The target is a GAF domain-containing protein from Vitreoscilla: MSQNLIKDYLRTQGIKLPIEMVQVAYLTLGTVYNVAEVKDLPANLWQDTTHDFDAVSVLEQSGIHNDFLRSVYAVLDSTFQRYPAKVALYVVQPEVEGLVLNRFWHNGMNMPQSLNAAEHGQCLLHRVAQTGWGQLIDDAQRWVNISEMSAEESHLGLSQMLWPLTTPSGAVLGVLYVTSPEVAAFDENAQAWWLGAALTVADALYNVFPPVGADLED

The starting design is a 66-residue minibinder: MYVEILTRDGTFREIPLPVLLAILDFFGGDPERDDDDDNDDEVVVPFFGSRRFGRLRFVFRIRFDR

A model of the two together, with the target as the first chain:
């Protein structure tokens, strides 16, 4: 990815990170995605015995191969090993109107498996998916105080990052949600590497769920 | 001088030196003796906490001519 695309993302999202730091993270995690070797795994792993919904069934309906899921998990696990956090990956359900997101991966984040507009349209993650505008929150309690976040959402962590997974055209493919219990827990490196992970996953989703065409997405 | 890394499709692609340094710093794993090339380096790291699920294999080489 050229620095111009990263610069445009940072400018659009209002995030002040060194572009070079994000670029190194993105290129490195893109390499992780491309070099992950997948072994014959038990079907119950990719049929999601470790998650709360059947991500494999969703992927198969969309023509996605098992290797994609493993490569995305390799990116997220690699980032987690260096920058530990509570993490959830939510992916927009392809070809479903009304903006439904399904949780593809998490490591202990207590949130619903599916998010829809009727039940969850006011939660921060769903609002990020609606708008395409991510959030970098140093203290979730301040957001609760102004009624922009529920107390339940703040219990996910006082520091929060929500990175929209966008196409080059700006369509939202999902949201990467990253939290930590402490105020201001994410330094520039943690922010850059989790953003690099989000950009890598966004590319992966876009390559597997390409828009069906502008006239089909009207 | 530039650095290349082996991609999944079996071809070498150039990577920036900071990316190589990040791989070495970030993953730092046990080198395995699986290279057939004298000057190649290899870093093998399992993901999902064990080798039974898969692994990361970084094979890179240093080039001196373009």
């Amino acid at each position: 990815m050229s620095q111009n695309l990263i610069k445009d993302y940072l400018r659009t999202q209002g995030i002040k990170l060194p572009i070079e730091m994000v670029q190194v993270a993105y290129l490195t995690l893109g390499t992780v995605y491309n070099v992950a070797e997948v072994k014959d795994l038990p079907a119950n792993l990719w049929q999601d015995t470790t998650h709360d919904f059947d991500a494999v069934s969703v992927l198969e309906q969309s023509g996605i191969h098992n290797d994609f899921l493993r490569s995305v998990y390799a990116v997220l696990d690699s980032t987690f090993q260096r920058y530990p956090a509570k993490v959830a990956l939510y992916v927009v359900q392809p070809e479903v109107e009304g903006l439904v997101l399904n949780r593809f991966w998490h490591n202990g984040m207590n949130m619903p498996q599916s998010l829809n507009a009727a039940e969850h349209g006011q939660c921060l993650l769903h609002r990020v998916a609606q708008t395409g505008w991510g959030q970098l929150i140093d203290d979730a309690q301040r957001w609760v105080n102004i009624s922009e976040m529920s107390a339940e959402e703040s219990h996910l962590g006082l520091s929060q990052m929500l990175w929209p997974l966008t196409t080059p055209s700006g369509a939202v493919l999902g949201v990467l949600y990253v939290t930590s219990p402490e105020v201001a827990a994410f330094d520039e490196n943690a922010q850059a590497w989790w953003l690099g992970a989000a950009l890598t996953v966004a590319d992966a989703l876009y390559n597997v769920f390409p828009p069906v065409g502008a006239d089909l997405e009207d | 001088m530039y650095v290349e890394i082996l991609t999944r499709d079996g071809t070498f692609r150039e990577i920036p030196l900071p990316v190589l340094l990040a791989i070495l710093d970030f993953f730092g794993g046990d080198p395995e003796r699986d290279d057939d090339d004298d000057n190649d380096d290899e870093v093998v790291v399992p993901f999902f906490g064990s080798r039974r699920f898969g692994r990361l294999r970084f094979v890179f080489r240093i080039r001196f001519d373009r």

The site is mostly helical. Target L27, T28, T31, V32, V35 and W193 offer surfaces for packing, while N34, S71, D77, Q81 and R82 offer polar or charged partners. The binder meets them with a helix, strands and loops.

Every structure and effect on binding described here is computed rather than measured. Each variant is made by substituting binder residues in the parent, the best design so far, and is compared with that parent.

## Variant 1

In I5->Y + F26->L, the original strand isoleucine rests on target T31, and the helical phenylalanine on R82, Y83 and W193. The pair is predicted to be advantageous and is carried forward. Y5 extends to target N34 and V35 and hydrogen bonds to N34, while L26 gives up Y83. Tyrosine's reach and hydroxyl may help, though neither substitution is tested alone.

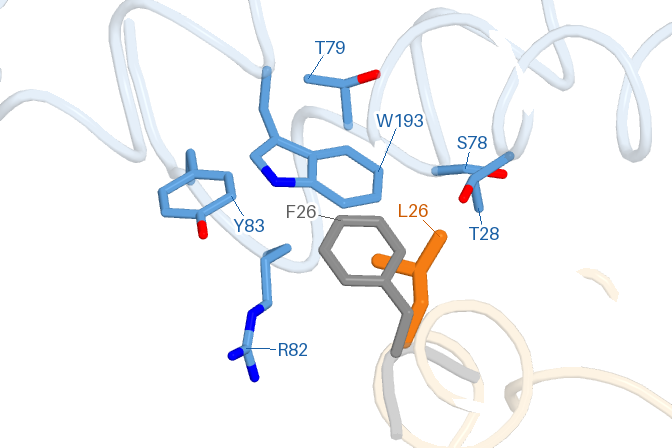
F26->L near target R82, Y83 and W193, with the old side chain gray, the new one orange and target residues blue. In every panel, a dashed line is a polar contact in that particular model; some don't hold up in repeat predictions, and the text doesn't count them.

## Variant 2

R8->W + F53->Y + L56->F replaces an arginine hydrogen bonded to target N34 and S71, a phenylalanine against A74 and D77, and a leucine against V32, V35 and A36. The combination is predicted to destabilize the complex. W8 loses the bond to target S71, Y53 shifts toward P42, L45 and W105, and F56 exchanges V35 for A74. The new packing may not repay the lost bond.

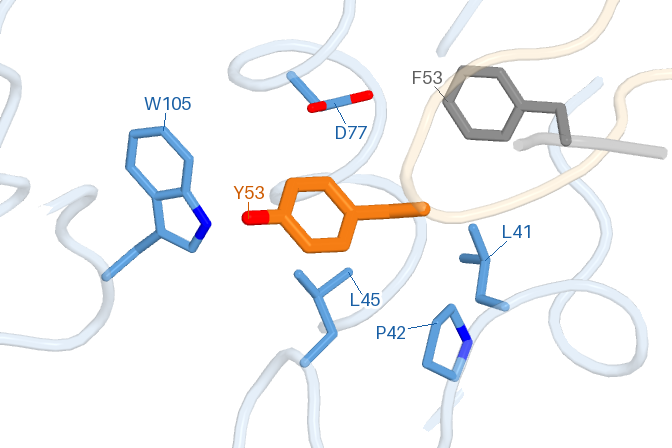
F53->Y near target P42, D77 and W105, with the old binder overlaid on the new pose.

## Variant 3

L6->V + R8->M + L26->D alters a marginal contact with target V35, the bonds to N34 and S71, and packing against R82 and W193, respectively. It is predicted to be severely damaging, and the binder cannot be placed reliably. Methionine lacks arginine's side-chain donors, and aspartate probably suits the target's tryptophan poorly.

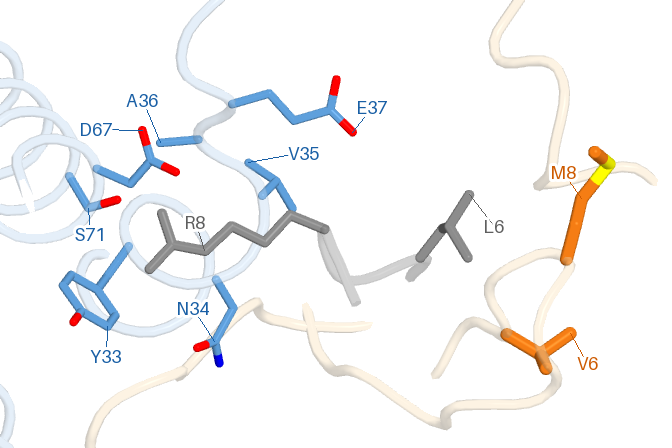
R8->M + L6->V overlaid on the parent's pose, near target N34, V35 and S71.

## Variant 4

Before R13->L + F27->K + R52->E, binder F27 lies against target V32 and S78, while R13 grazes N34 and R52 grazes P42 and D77. Strong destabilization is predicted, with no dependable pose. Burying lysine beside target V32, or bringing glutamate near acidic D77, could be responsible.

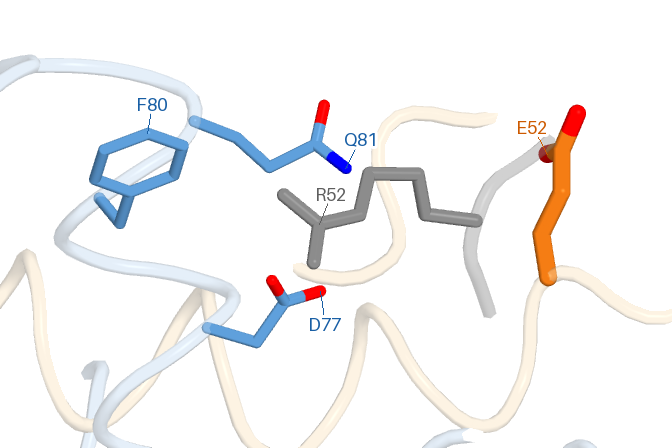
R52->E overlaid on the parent's pose, near target D77, F80 and Q81.

## Variant 5

L26->A + R57->D changes the leucine against target R82 and W193 and an arginine that skims V35. The pair is predicted to be highly damaging, leaving the binding mode uncertain. Alanine may be too small to fill leucine's place, although the charge reversal could also matter.

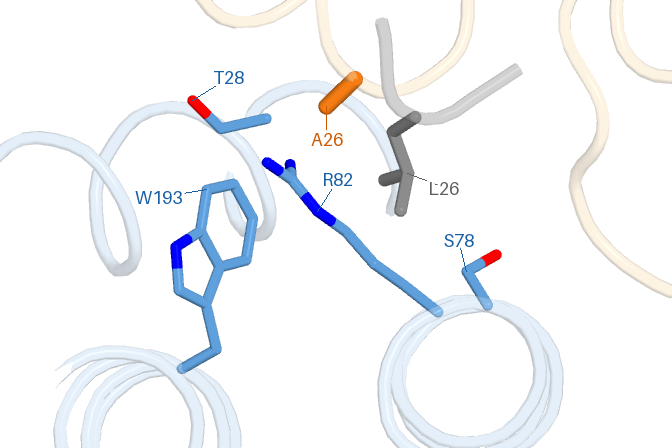
L26->A beside target R82 and W193.

## Variant 6

Y5->W + I23->V changes two residues on target T31, the tyrosine also reaching N34 and V35. This is predicted to destabilize the complex greatly, and no clear pose emerges. Tryptophan may fit poorly and lacks tyrosine's hydroxyl, while valine may leave a gap.

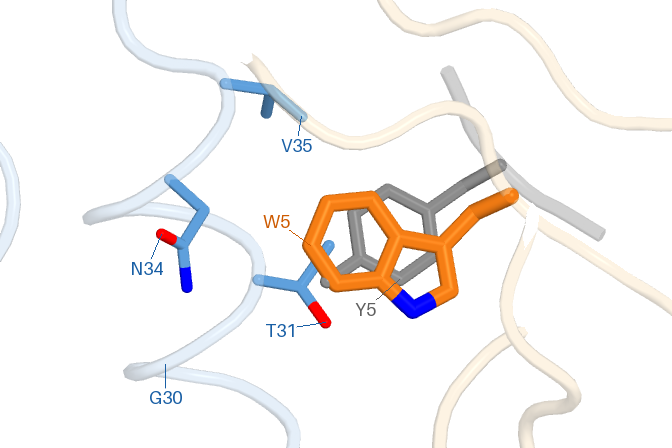
Y5->W beside target T31, N34 and V35.

## Variant 7

In T7->D + S50->P, the parent's threonine contacts target N34 and its serine just reaches Q81. The variant is predicted to be damaging. Both contacts persist and offer no explanation, though proline might strain its strand.

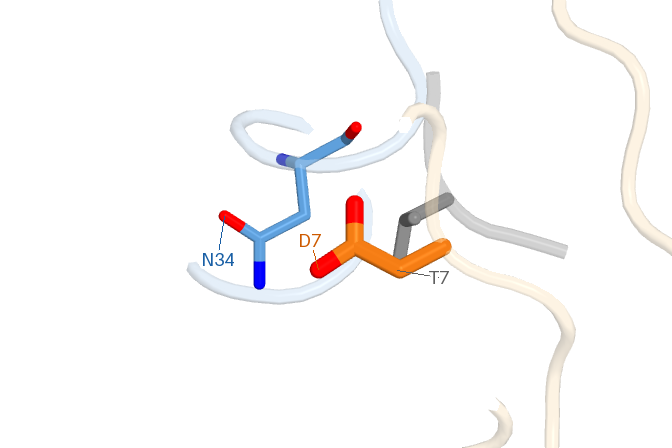
T7->D beside target N34.

## Variant 8

A22->F + I23->L replaces a helical alanine lightly touching target V24, T28 and W193, and its neighbour on T31. It is predicted to be very damaging, with no trustworthy placement. The phenyl ring may crowd the helix away from the target.

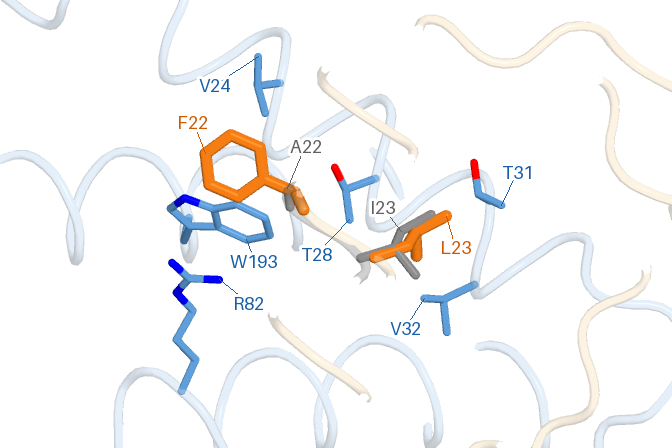
A22->F + I23->L near target T28, T31 and W193.

## Variant 9

V19->H + L56->V affects valine's packing against target L27 and T28 and leucine's against V32, V35 and A36. The complex is predicted to be sharply destabilized, and its geometry is unresolved. A larger, polar histidine and a shorter valine could each spoil a nonpolar fit.

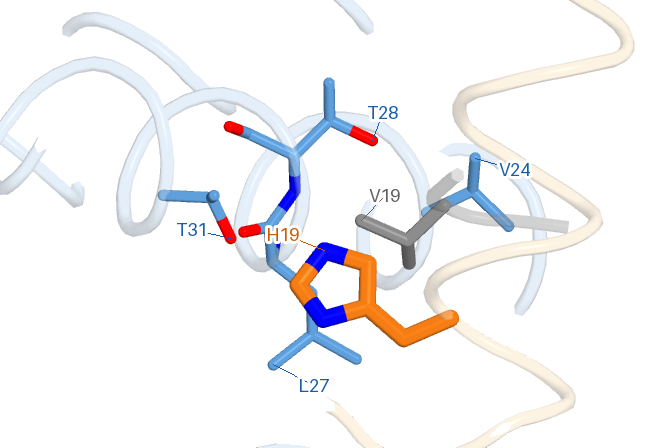
V19->H beside target L27 and T28.

## Variant 10

In F47->Y + R51->L + F53->G, only F53 has steady contacts beforehand, with target A74 and D77. The set is predicted to stabilize the complex and becomes the parent. L51 now covers target L41, A74, D77 and S78, while G53 makes only glancing contacts and Y47 no steady ones. The backbones of binder S50 and R52 gain hydrogen bonds to target Q81 and D77, respectively. Removing the ring at 53 may let leucine take its place and draw this segment closer.

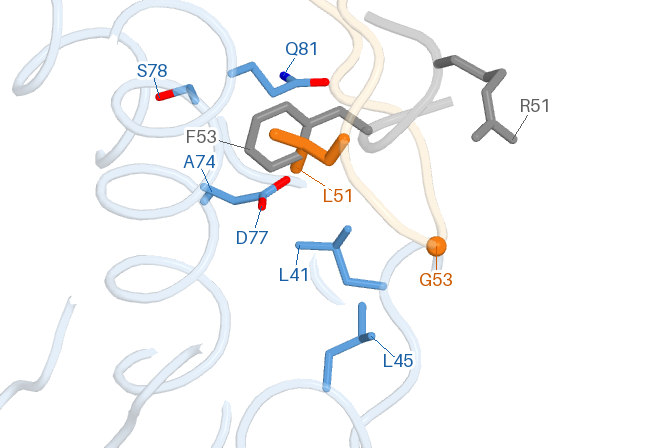
F53->G + R51->L near target L41, A74, D77 and S78, with the old binder overlaid on the new pose.

## Variant 11

V19->L + R52->E replaces the valine on target L27 and T28 and an arginine that now contacts Y73 and F80 and forms a salt bridge with D77. It is predicted to be severely damaging, without a reliable pose. Repulsion from target D77 is plausible, as in variant 4, but leucine may also be too large.

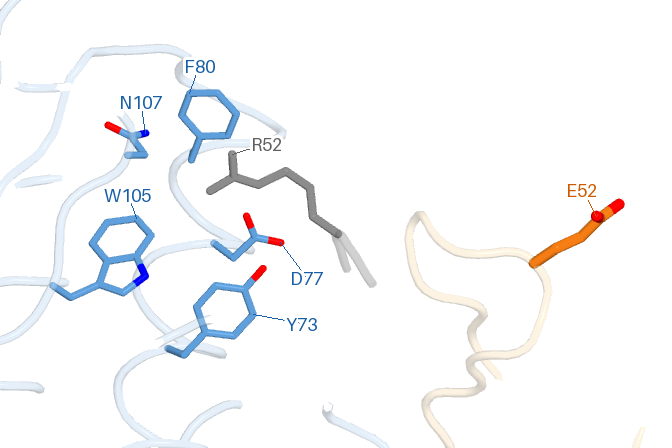
R52->E overlaid on the parent's pose, near target Y73, D77 and F80.

## Variant 12

R8->K + G49->S changes the arginine bonded to target Y33, N34 and S71 and a glycine without stable contacts. It is predicted to destabilize the complex. K8 retains those bonds and S49 gains one to target D77, but the backbone bonds acquired in variant 10 disappear. Serine may disturb a conformation that glycine allows.

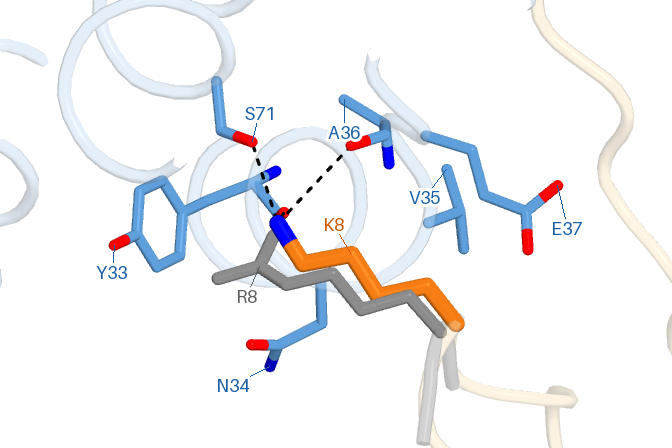
R8->K beside target Y33, N34, A36 and S71.

## Variant 13

R8->I + F27->Y alters the same arginine and the ring against target V32 and S78. The pair is predicted to be highly damaging. Y27 adds a hydrogen bond to target S78, but I8 loses those to Y33 and S71, and binder S50 and L51 lose contacts. These losses probably outweigh the gain.

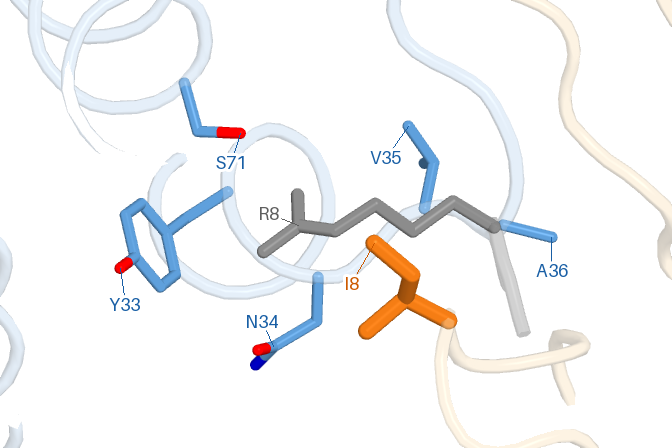
R8->I beside target Y33, N34 and S71.

## Variant 14

R13->K + L51->E changes an arginine brushing target N34 and the leucine on L41, A74, D77 and S78. Major destabilization is predicted. K13 stays peripheral, E51 makes no lasting contact, and neighbouring backbone bonds to target Q81 and D77 vanish. Glutamate is probably unwelcome on a partly nonpolar patch beside an aspartate.

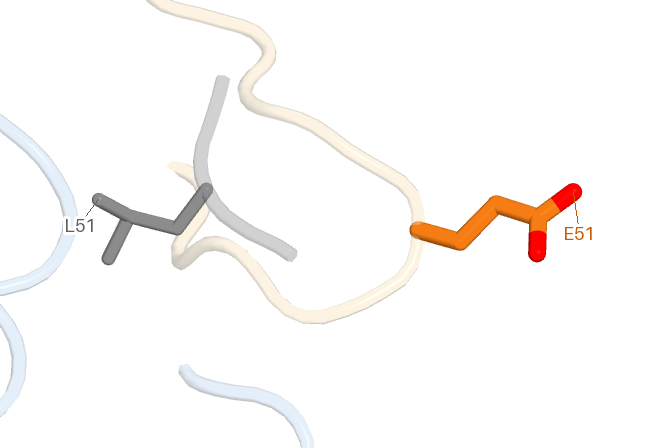
L51->E, with the old binder overlaid on the new pose and no target residue close enough to draw.

## Variant 15

L6->F + I15->L replaces residues that only graze target V35 and T31, respectively. It is predicted to be very damaging, and the binder's placement is uncertain. Such light contacts do not explain the result.

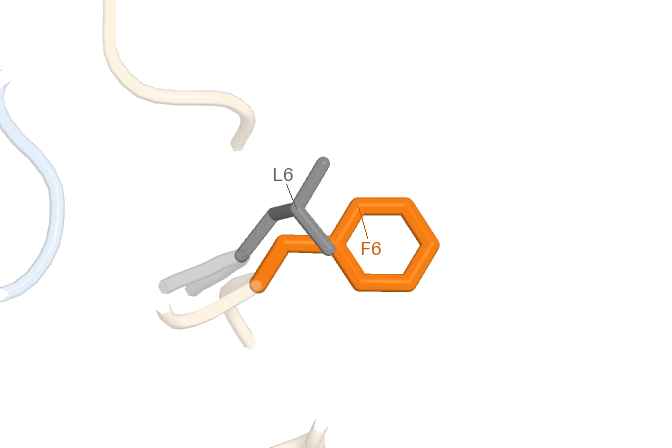
L6->F, with no target residue near enough to show.

## Variant 16

In L20->Y + G54->D, the leucine has no steady target contact and the glycine skims target D40 and L41. The pair is predicted to be advantageous and is retained. Neither new residue contacts the target consistently. Binder P16 gains packing against target L27, while R52 loses its F80 contact and its backbone bond to D77. The contacts leave the improvement unexplained.

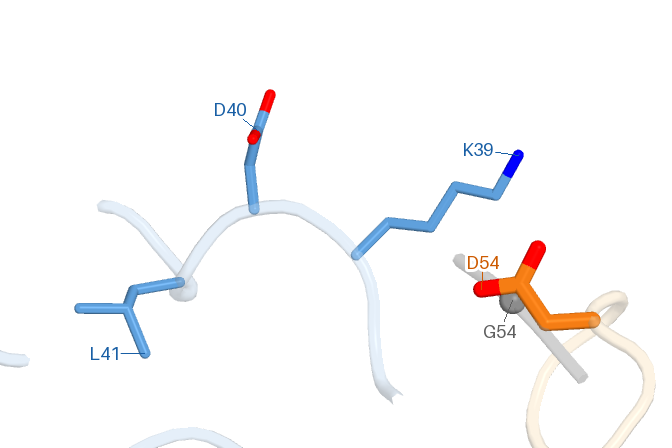
G54->D near target K39, D40 and L41.

## Variant 17

R8->K + L56->Q replaces the arginine bonded to target Y33, N34, A36 and S71 and a leucine lightly touching V32 and V35 through E37. It is predicted to destabilize the complex strongly. K8 loses the bond to target A36, Q56 no longer reaches V32, and contacts with W193, Q81 and S78 are lost elsewhere. A polar residue at 56 may unsettle the packing, but lysine cannot be excluded as a cause.

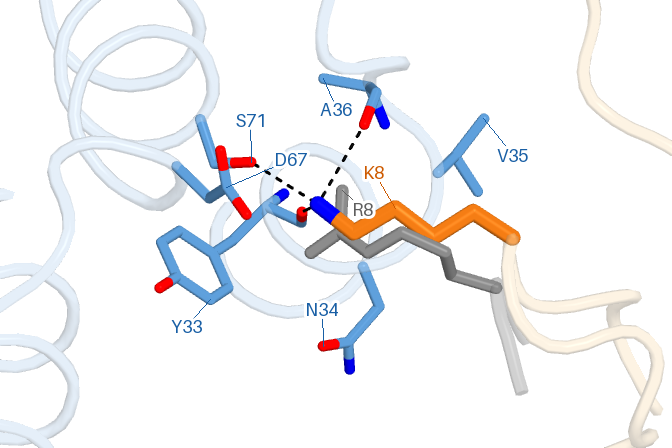
R8->K near target Y33, N34, A36 and S71.

## The final design

Variant 16 is the best overall and is predicted to form a far more favorable complex than the starting design. It carries I5->Y + L20->Y + F26->L + F47->Y + R51->L + F53->G + G54->D.

Its sequence is: MYVEYLTRDGTFREIPLPVYLAILDLFGGDPERDDDDDNDDEVVVPYFGSLRGDRLRFVFRIRFDR

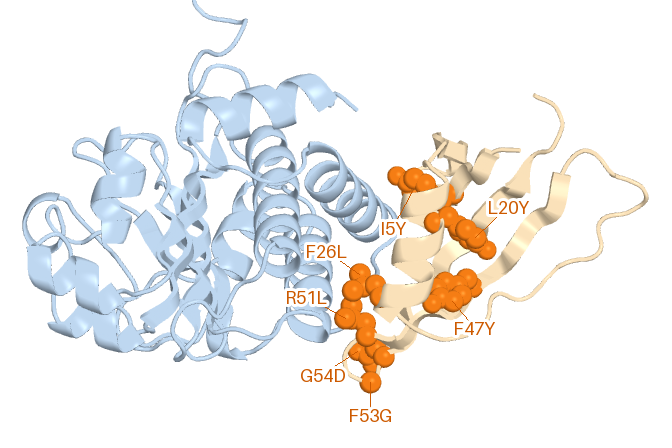
The final complex, with the target pale blue, the binder pale orange and side chains that differ from the start as orange spheres.

Because substitutions always come in groups, preferences at single positions are inferences. The predictions favor a closely fitted, largely nonpolar binder face: P16 and V19 on target L27, a small A22 against T28 and W193, and Y5, I23 and F58 around T31. Binder L26 and F27 extend this face over target S78, and hydrophobic L51, accompanied by glycine at 53, covers A74, D77 and S78.

Around this face, they favor arginine at binder position 8 for target S71 and the backbone near N34, and a backbone bond from binder S50 to target Q81. Complementary charges pair binder R52 with target D77 and binder D25 with target R82. The predictions argue against acids at binder positions 26, 51 and 52, added polarity at 27 and 56, and extra bulk at 19 and 22.